The target is pathogenesis-related protein 1 from Asparagus officinalis.

Target sequence: MSSGSWSHEVAVNVAAGRMFKAAMLDWHNLGPKIVPDFIAGGSVVSGDGSVGTIREIKINNPAIPFSYVKERLDFVDHDKFEVKQTLVEGGGLGKMFECATTHFKFEPSSNGGCLVKVTASYKILPGVADESAKAKEGITNHMKATEAYLLANPTAYV

Starting minibinder sequence: ERPRLTDEQAKALVLRLVRRAVAAARSTEDPSVAIAQKTSAIYMMKMLLLSNPDLREAMMRIIKKETPDLPALQREVLRFVYGDEAVQ

Backbone model:
Amino acid sequence: MSSGSWSHEVAVNVAAGRMFKAAMLDWHNLGPKIVPDFIAGGSVVSGDGSVGTIREIKINNPAIPFSYVKERLDFVDHDKFEVKQTLVEGGGLGKMFECATTHFKFEPSSNGGCLVKVTASYKILPGVADESAKAKEGITNHMKATEAYLLANPTAYV
Amino acid sequence: ERPRLTDEQAKALVLRLVRRAVAAARSTEDPSVAIAQKTSAIYMMKMLLLSNPDLREAMMRIIKKETPDLPALQREVLRFVYGDEAVQ
């Protein structure tokens, strides 16, 4: 196994606060609706949306080698539009990863949109290929689908 | 952990995604959901092609077969998935 990290950025034409609410805080509800071929369902497993909350996302993409993820919310900043989450079950934990954490920050852009900054930190188990390129593409899908939804629904998540 | 997709399973996924995009393009209900679903289906096809380059010709055939009466959608999908010199 080796420790690794990567960064990825997605520029979107929607305000950071709206993206943060839709793409992060409410994703377990919004995702199954707008990306049904990727996400089969979402739920809060435990917690109230504050730090320590565990959410489950069920995967509807058979090209992904796992059928669900559960992540614990480790950090939330509603003013800076920032979250950290740690994989606690599924998602390749124990099979691909010994541990994995993601950090999302939605930075306002001068044009009224935002830059979505993502950092992943992890340990890959011995003999497992690095799939970071696929993970980055999945994040781009997530953010661009959310962008499309919010642009077409200008009163959502205001 | 799921096993790697067979060729048949990968083609079935392509068909599902193209039909999602077609349904979204024809929808008159909830246009914000439809636009988002179309966007996601197109991104998923690109992800699938990157992971499975051998699908290149089969995916193009399925896209064209499923969109005979939707030339604008067909152009959008092909430009995005296959690149892109025309997508500026």

Every structure and outcome here is a computer prediction, with nothing measured in the lab.

## Variant 1: p.Glu1Met

The binder's first residue, Glu1, lies in a loop and only grazes target Pro65 and Lys95. Were the binder to take on p.Glu1Met, the predicted result would be a slight improvement in binding. Met1 rests against both residues and target Met96, probably because a flexible, nonpolar side chain suits their hydrocarbon surfaces. This variant becomes the parent sequence, on which further mutations are made.

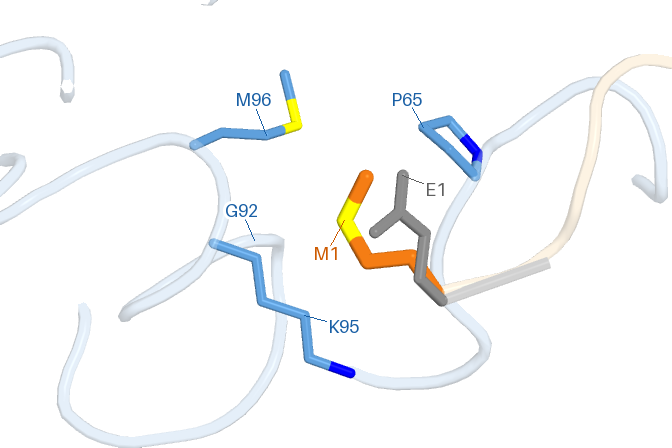
Mutation p.Glu1Met, with the old side chain gray, the new one orange, and target Pro65, Gly92, Lys95 and Met96 blue. The close-ups each come from a single predicted structure, whose polar contacts are dashed; the text counts only contacts that most of the models share.

## Variant 2: p.Met1Val

A short, branched side chain replaces the methionine lying against target Pro65, Lys95 and Met96. With p.Met1Val, interaction with the target is predicted to be disfavoured. Val1 leaves that patch and merely brushes target Gly127, Val128 and Ala129. Nonpolar character without reach seems insufficient, and Met1 stays.

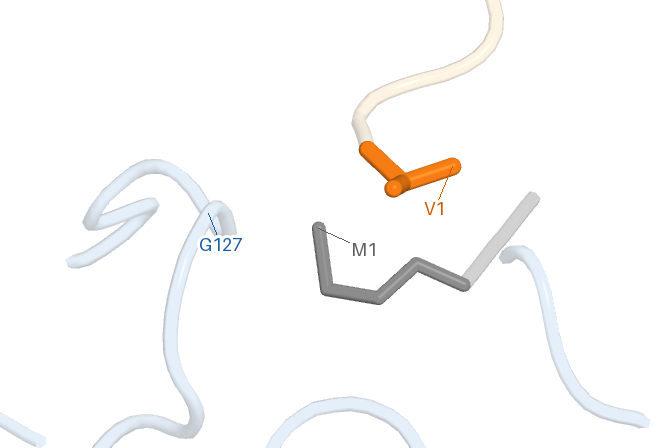
Mutation p.Met1Val with target Gly127, the old binder laid onto the new pose.

## Variant 3: p.Met44Asn

Met44, in the binder's second helix, contacts target Asp37, Phe38 and Asn61. The mutation p.Met44Asn leaves a binder predicted to be about equally good. Asn44 keeps only Phe38 and binder Met1 loses its patch, but binder Arg2 gains a salt bridge to target Glu131, which may compensate. The parent sequence is unchanged.

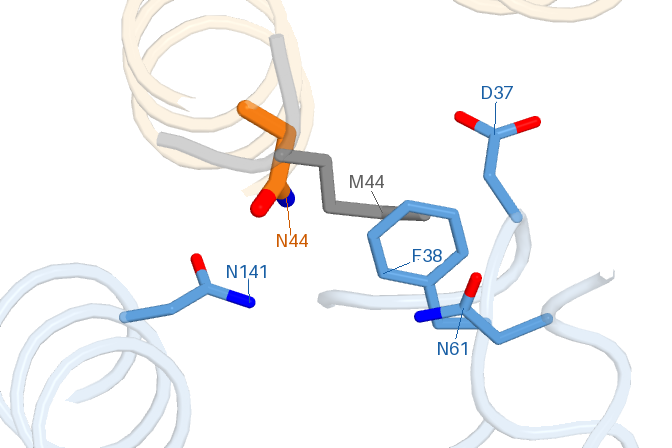
Mutation p.Met44Asn with target Asp37, Phe38, Asn61 and Asn141.

## Variant 4: p.Met1Glu, p.Ser32Ala, p.Ser40Ile, p.Asp84Glu

In the binder's second helix, Ser32 touches target Tyr149, Ala152 and Asn153, while Ser40 touches target Val35 and hydrogen-bonds to Asn141. Binder Met1 covers the target's Pro65 patch, and binder Asp84 has no steady partner. With all four mutated, predicted affinity worsens greatly.

The binder shifts, Ile40 meets target Ala145, and Glu1 and Ala32 make only glancing contact. Losing the Ser40 hydrogen bond may contribute, but no mutation is tested alone. None is kept.

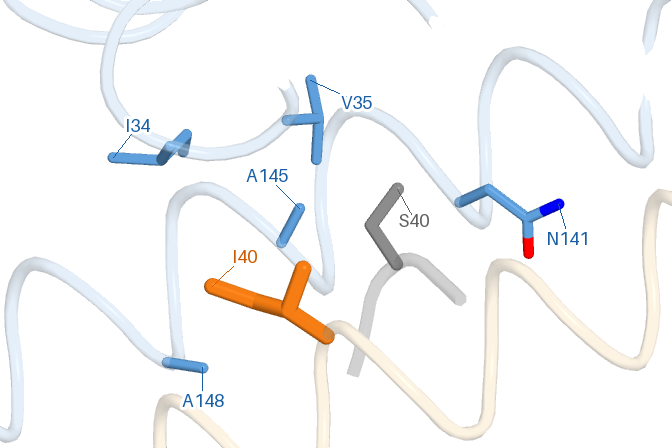
Mutation p.Ser40Ile with target Ile34, Val35, Asn141, Ala145 and Ala148.

## Variant 5: p.Arg4Gln

Arg4, in the binder's opening loop, forms a salt bridge with target Glu131 but also lies near the positive target Lys134. Were the binder to adopt p.Arg4Gln, little change in binding would be expected. Gln4 just skims target Pro65. Removing the charge takes away both an attraction and a repulsion, which plausibly cancel. The parent sequence keeps Arg4.

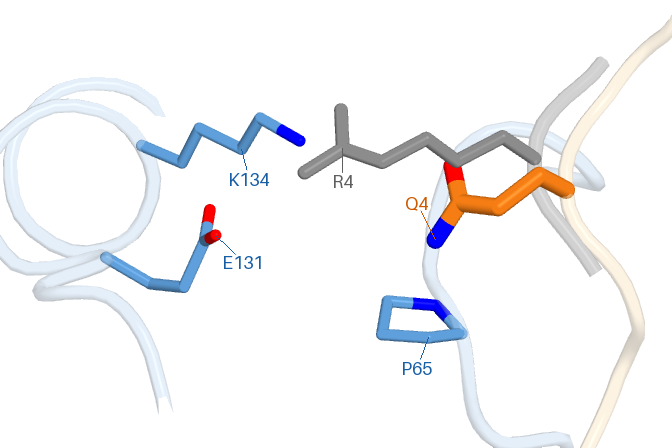
Mutation p.Arg4Gln with target Pro65, Glu131 and Lys134.

## Variant 6: p.Met47Asn

Binder Met47, in the second helix, lies against target Phe38, Glu137 and Gly138. Under p.Met47Asn, the modelled interaction is slightly favoured. Asn47 touches only Glu137, while binder Ser40 gains a backbone hydrogen bond with target Asn141. A shorter, polar side chain may let the helix settle better beside the charged glutamate. This variant becomes the parent sequence.

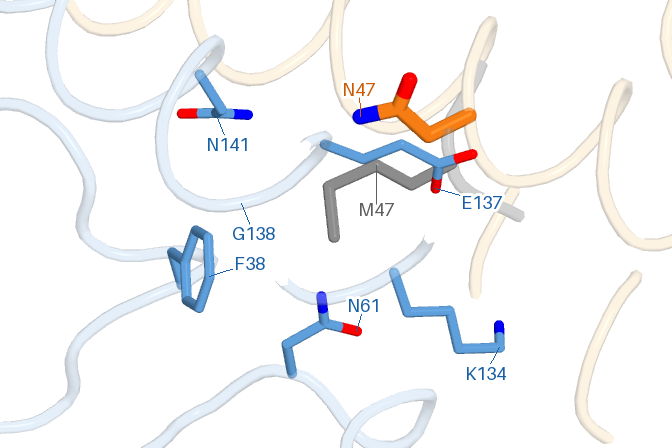
Mutation p.Met47Asn with target residues including Phe38, Glu137, Gly138 and Asn141.

## Variant 7: p.Met44His

A ring replaces the flexible binder methionine that spans target Asp37, Phe38 and Asn61. The mutation p.Met44His makes for a weaker binder in the prediction. His44 retains only Phe38, and binder Arg20 stops packing against target Asp37. Asparagine gives up the same contacts at position 44 without evident cost, so the rigid ring may be the difficulty. Met44 stays.

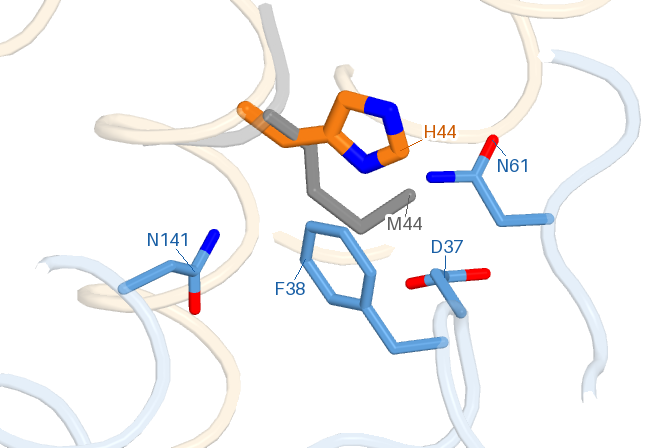
Mutation p.Met44His with target Asp37, Phe38, Asn61 and Asn141.

## Variant 8: p.Asn47Gln

Binder Asn47 rests on target Glu137, and p.Asn47Gln extends its side chain by one carbon. Computed affinity for the target worsens. Gln47 gains a hydrogen bond to Glu137, but binder Ser40 loses its backbone bond with target Asn141, and binder Tyr43 parts from target Thr140. The extra length probably disturbs the helix's seating by more than the new bond repays. Asn47 is retained.

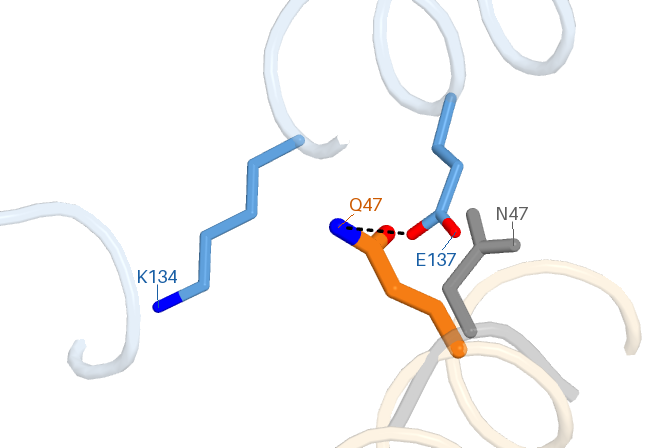
Mutation p.Asn47Gln with target Lys134 and Glu137.

## Variant 9: p.Thr39Asp

Thr39, midway along the binder's second helix, sits against target Lys144 and Ala148. Were the binder to carry p.Thr39Asp, the predicted result would be a large loss of binding. The pose shifts, and Asp39 scarcely reaches Ala148 and forms no salt bridge with the lysine. A carboxylate is costly to strip of water, which may make it a poor fit for this packed site. The mutation is dropped.

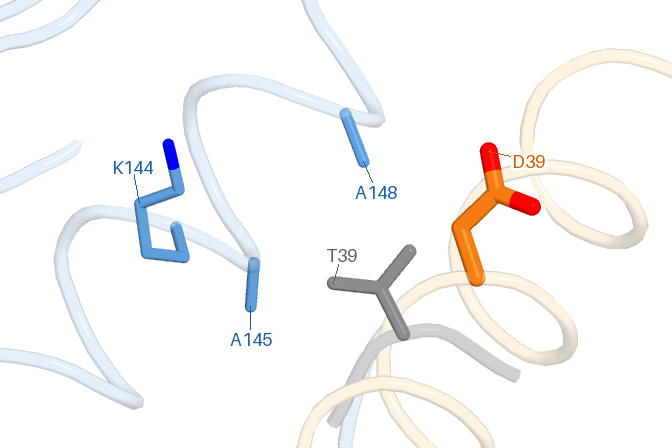
Mutation p.Thr39Asp with target Lys144, Ala145 and Ala148.

## Variant 10: p.Lys11Arg, p.Leu17Gln, p.Thr39Ala, p.Glu66Gly

Binder Leu17, in the first helix, contacts target Asp37, and binder Thr39 contacts target Lys144 and Ala148. The binder's helical Lys11 and Glu66 have no lasting target contact. Under these four mutations, interaction is predicted to be strongly disfavoured.

The binder cannot be placed reliably, so there are no new contacts to interpret. Lost packing at positions 17 and 39 could matter, as could a helix-loosening glycine. The parent sequence stands.

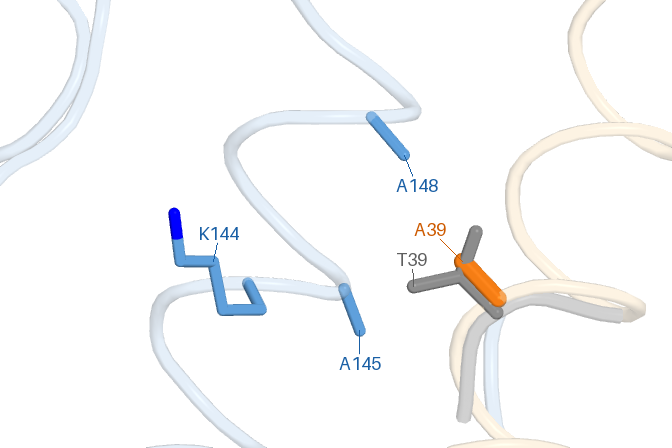
Mutation p.Thr39Ala with target Lys144, Ala145 and Ala148.

## Variant 11: p.Ala36Tyr

Ala36, in the binder's second helix, tucks its methyl group against target Ile34 and Tyr149. The mutation p.Ala36Tyr leaves a binder expected to be far weaker. No dependable arrangement of the complex emerges. Most likely the aromatic ring has no room where the helix approaches the target so closely. Ala36 stays.

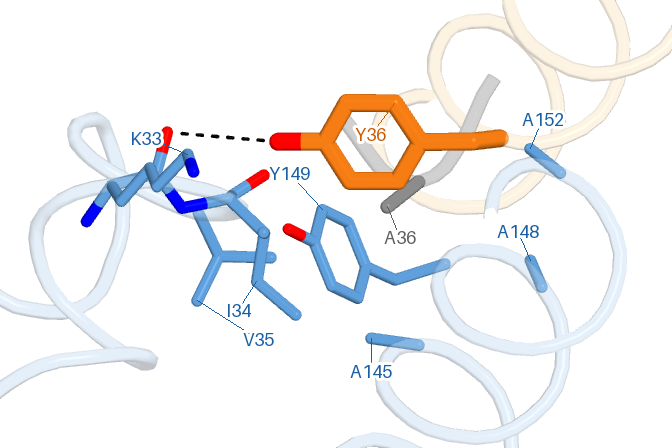
Mutation p.Ala36Tyr with target residues including Ile34, Ala145, Ala148 and Tyr149.

## Variant 12: p.Met1Glu, p.Gln37Val, p.Asn52Asp, p.Tyr82Phe

Binder Gln37, in the second helix, hydrogen-bonds to the backbone of target Lys33 and Ile34 and lies against Ile34 and Pro36. Binder Met1 covers the target's Pro65 patch, while binder Asn52 and Tyr82 make no steady contact. With all four mutations, predicted affinity falls sharply.

Glu1 forms a salt bridge with target Lys95, and Val37 keeps the packing but loses the hydrogen bonds. Valine, nonpolar and less suited to helices, is a reasonable suspect, though its effect is not isolated. Nothing is carried forward.

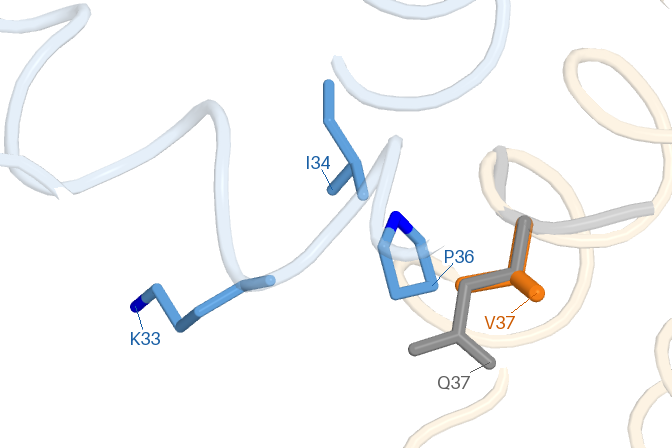
Mutation p.Gln37Val with target Lys33, Ile34 and Pro36.

## Variant 13: p.Ser40Phe

Binder Ser40 touches target Val35 and hydrogen-bonds with target Asn141. Were the binder to take on p.Ser40Phe, predicted binding would stay about the same. Phe40 lies against target Val35, Phe38, Asn141 and Ala145, while binder Leu5 and Leu13 lose target Pro62. Broader nonpolar contact seems to offset those losses and the missing hydrogen bonds. The parent sequence keeps serine.

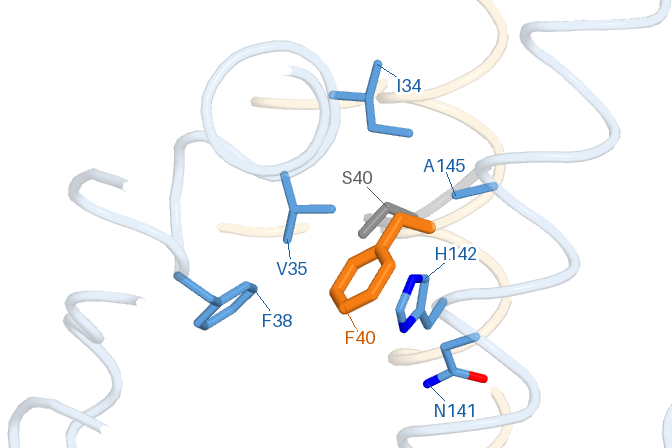
Mutation p.Ser40Phe with target residues including Val35, Phe38, Asn141 and Ala145.

## Variant 14: p.Arg2Ile, p.Arg16Gln, p.Arg20Tyr, p.Asn47His

Binder Arg2 holds the target loop around Asn61 and Pro65. Arg16 and Arg20, in the binder's first helix, form salt bridges with target Asp37, and binder Asn47 touches target Glu137. In this variant, the computed interaction is heavily disfavoured.

No trustworthy pose remains. Removing the positive partners of Asp37 is a plausible cause, but cannot be separated from the other mutations. All four are discarded.

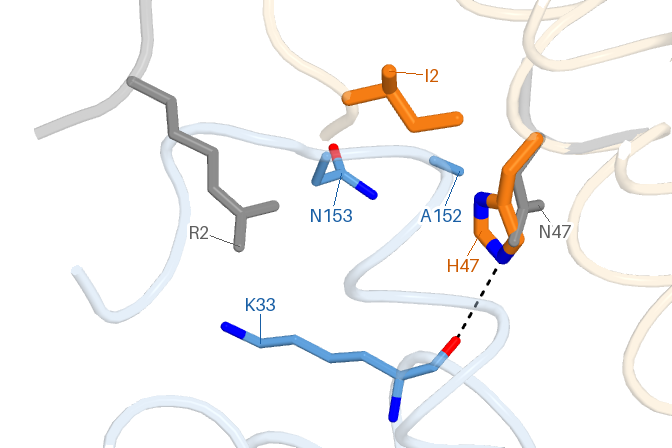
Mutations p.Arg2Ile and p.Asn47His with target Lys33, Ala152 and Asn153, the old binder laid onto the new pose.

## Variant 15: p.Ile35Arg

Ile35, in the binder's second helix, leans on target Ala148. The mutation p.Ile35Arg yields a binder predicted to be weaker. Arg35 still reaches Ala148, but backbone hydrogen bonds disappear between binder Gln37 and target Ile34, and between binder Ser40 and target Asn141. The long, charged side chain may nudge the helix out of place. Ile35 remains.

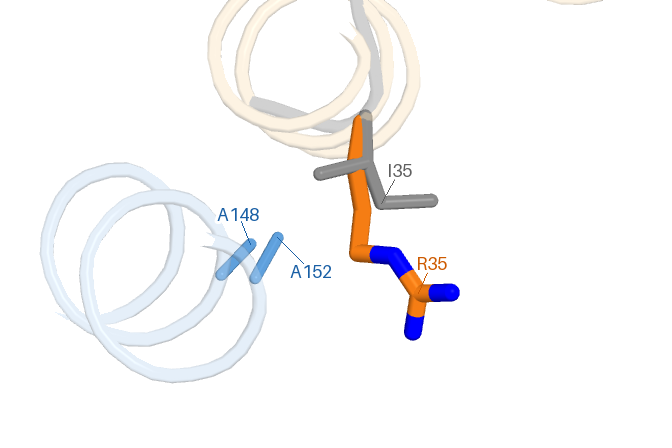
Mutation p.Ile35Arg with target Ala148 and Ala152.

## Variant 16: p.Arg4Pro, p.Ser32Ala, p.Lys46Arg, p.Asp54Gln

Binder Ser32 meets target Tyr149, Ala152 and Asn153. In the current parent sequence, loop residues Arg4 and Asp54 and helical Lys46 have no steady target partner. With the four mutations together, predicted affinity improves.

Ala32 keeps the same neighbours and the other three stay off the target, so contacts do not explain the gain. Alanine may steady the helix and proline may stiffen the loop, but neither can be credited alone. All four enter the parent sequence.

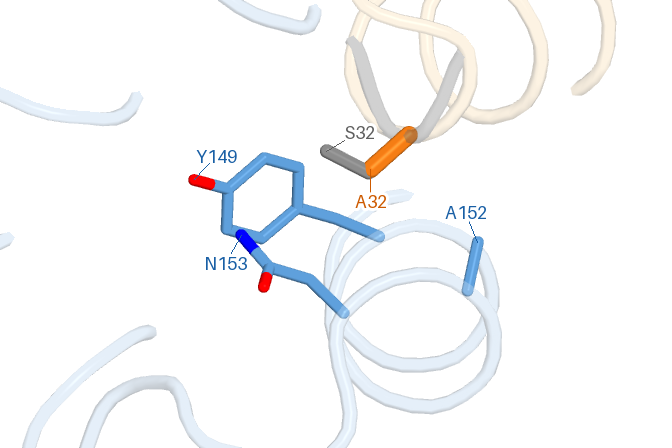
Mutation p.Ser32Ala with target Tyr149, Ala152 and Asn153.

## Variant 17: p.Ser40Gly

This mutation removes the binder side chain that touches target Val35 and hydrogen-bonds to target Asn141. Were the binder to acquire p.Ser40Gly, no appreciable change in binding would be expected. Gly40 keeps the backbone bond with Asn141, and binder Thr39 trades target Lys144 for Ala145. As with phenylalanine, the serine hydroxyl appears dispensable. The parent sequence is unchanged.

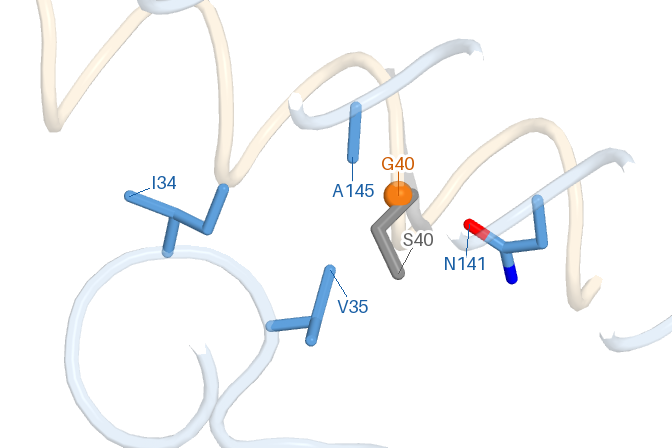
Mutation p.Ser40Gly with target Ile34, Val35, Asn141 and Ala145.

## Variant 18: p.Ala36Pro

Proline replaces the binder alanine nestled against target Ile34 and Tyr149. Under p.Ala36Pro, interaction is predicted to be disfavoured. Pro36 adds contact with target Ala145 and Ala148, but binder Ala32 loses target Tyr149 and Asn153. Proline cannot donate a helical backbone hydrogen bond and may distort the preceding turn. Ala36 is kept.

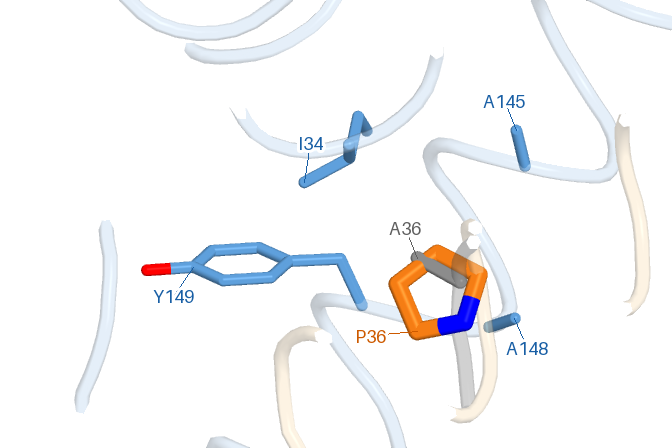
Mutation p.Ala36Pro with target Ile34, Ala145, Ala148 and Tyr149.

## Variant 19: p.Met1Glu, p.Lys11Leu, p.Ala32Ser, p.Val77Ile

Binder Met1 contacts target Pro65, Lys95 and Met96, and binder Ala32 contacts target Tyr149, Ala152 and Asn153. The binder's helical Lys11 and Val77 have no steady partners. These four mutations leave a binder modelled as about equally good.

Glu1 holds only Lys95, while Ser32 keeps alanine's neighbours. This suggests that both reversions have small effects, although the other mutations could mask a cost. The parent sequence stands.

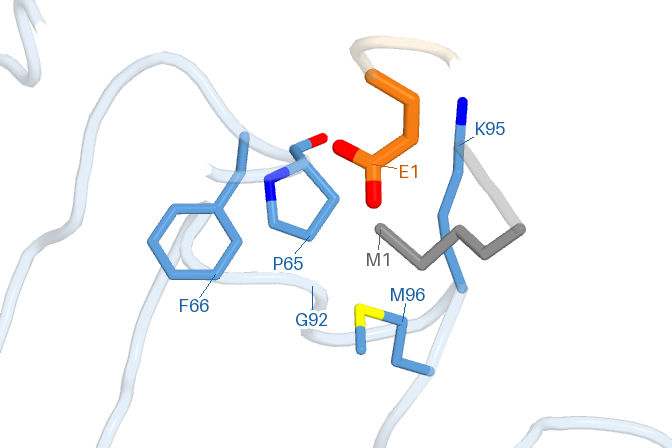
Mutation p.Met1Glu with target residues including Pro65, Lys95 and Met96, the old binder laid onto the new pose.

## What the target wants

The best design overall is variant 16, predicted to bind far better than the starting sequence. It carries p.Glu1Met, p.Arg4Pro, p.Ser32Ala, p.Lys46Arg, p.Met47Asn and p.Asp54Gln.

Final sequence: MRPPLTDEQAKALVLRLVRRAVAAARSTEDPAVAIAQKTSAIYMMRNLLLSNPQLREAMMRIIKKETPDLPALQREVLRFVYGDEAVQ

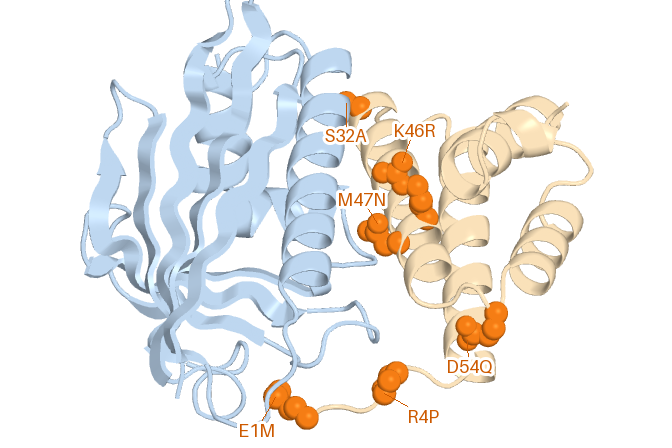
The whole final complex, with the target pale blue, the binder pale orange, and side chains that differ from the start as orange spheres.

The predictions favour a binder whose second helix sits closely against target residues 33 to 38 and the target helix running through Glu137 to Ala152. On the binder, this means a small alanine at 36, isoleucine at 35 and an uncharged threonine at 39, with Val33 and Tyr43 adding packing that no variant tests. Glutamine at 37 supplies hydrogen bonding to the target backbone, and a short asparagine at 47 does better than methionine or glutamine. Position 40 accepts serine, glycine or phenylalanine, position 44 accepts methionine or asparagine, and position 32 makes the same contacts with alanine or serine.

Outside that helix, the favoured designs keep binder Arg16 and Arg20 paired with target Asp37, and binder Arg2, Leu5 and Leu13 against the target loop from Pro62 to Pro65. The evidence for the arginines comes from their contacts and a combined variant. A long, nonpolar methionine at binder position 1 offers a slight predicted benefit.

The predictions argue against bulk or proline at binder position 36, aspartate at 39, arginine at 35, histidine at 44 and valine at 1. They also caution against pursuing a local contact at the expense of the helix's fit: binder Gln47 and Pro36 each add contacts of their own, yet neighbours lose theirs and predicted binding weakens.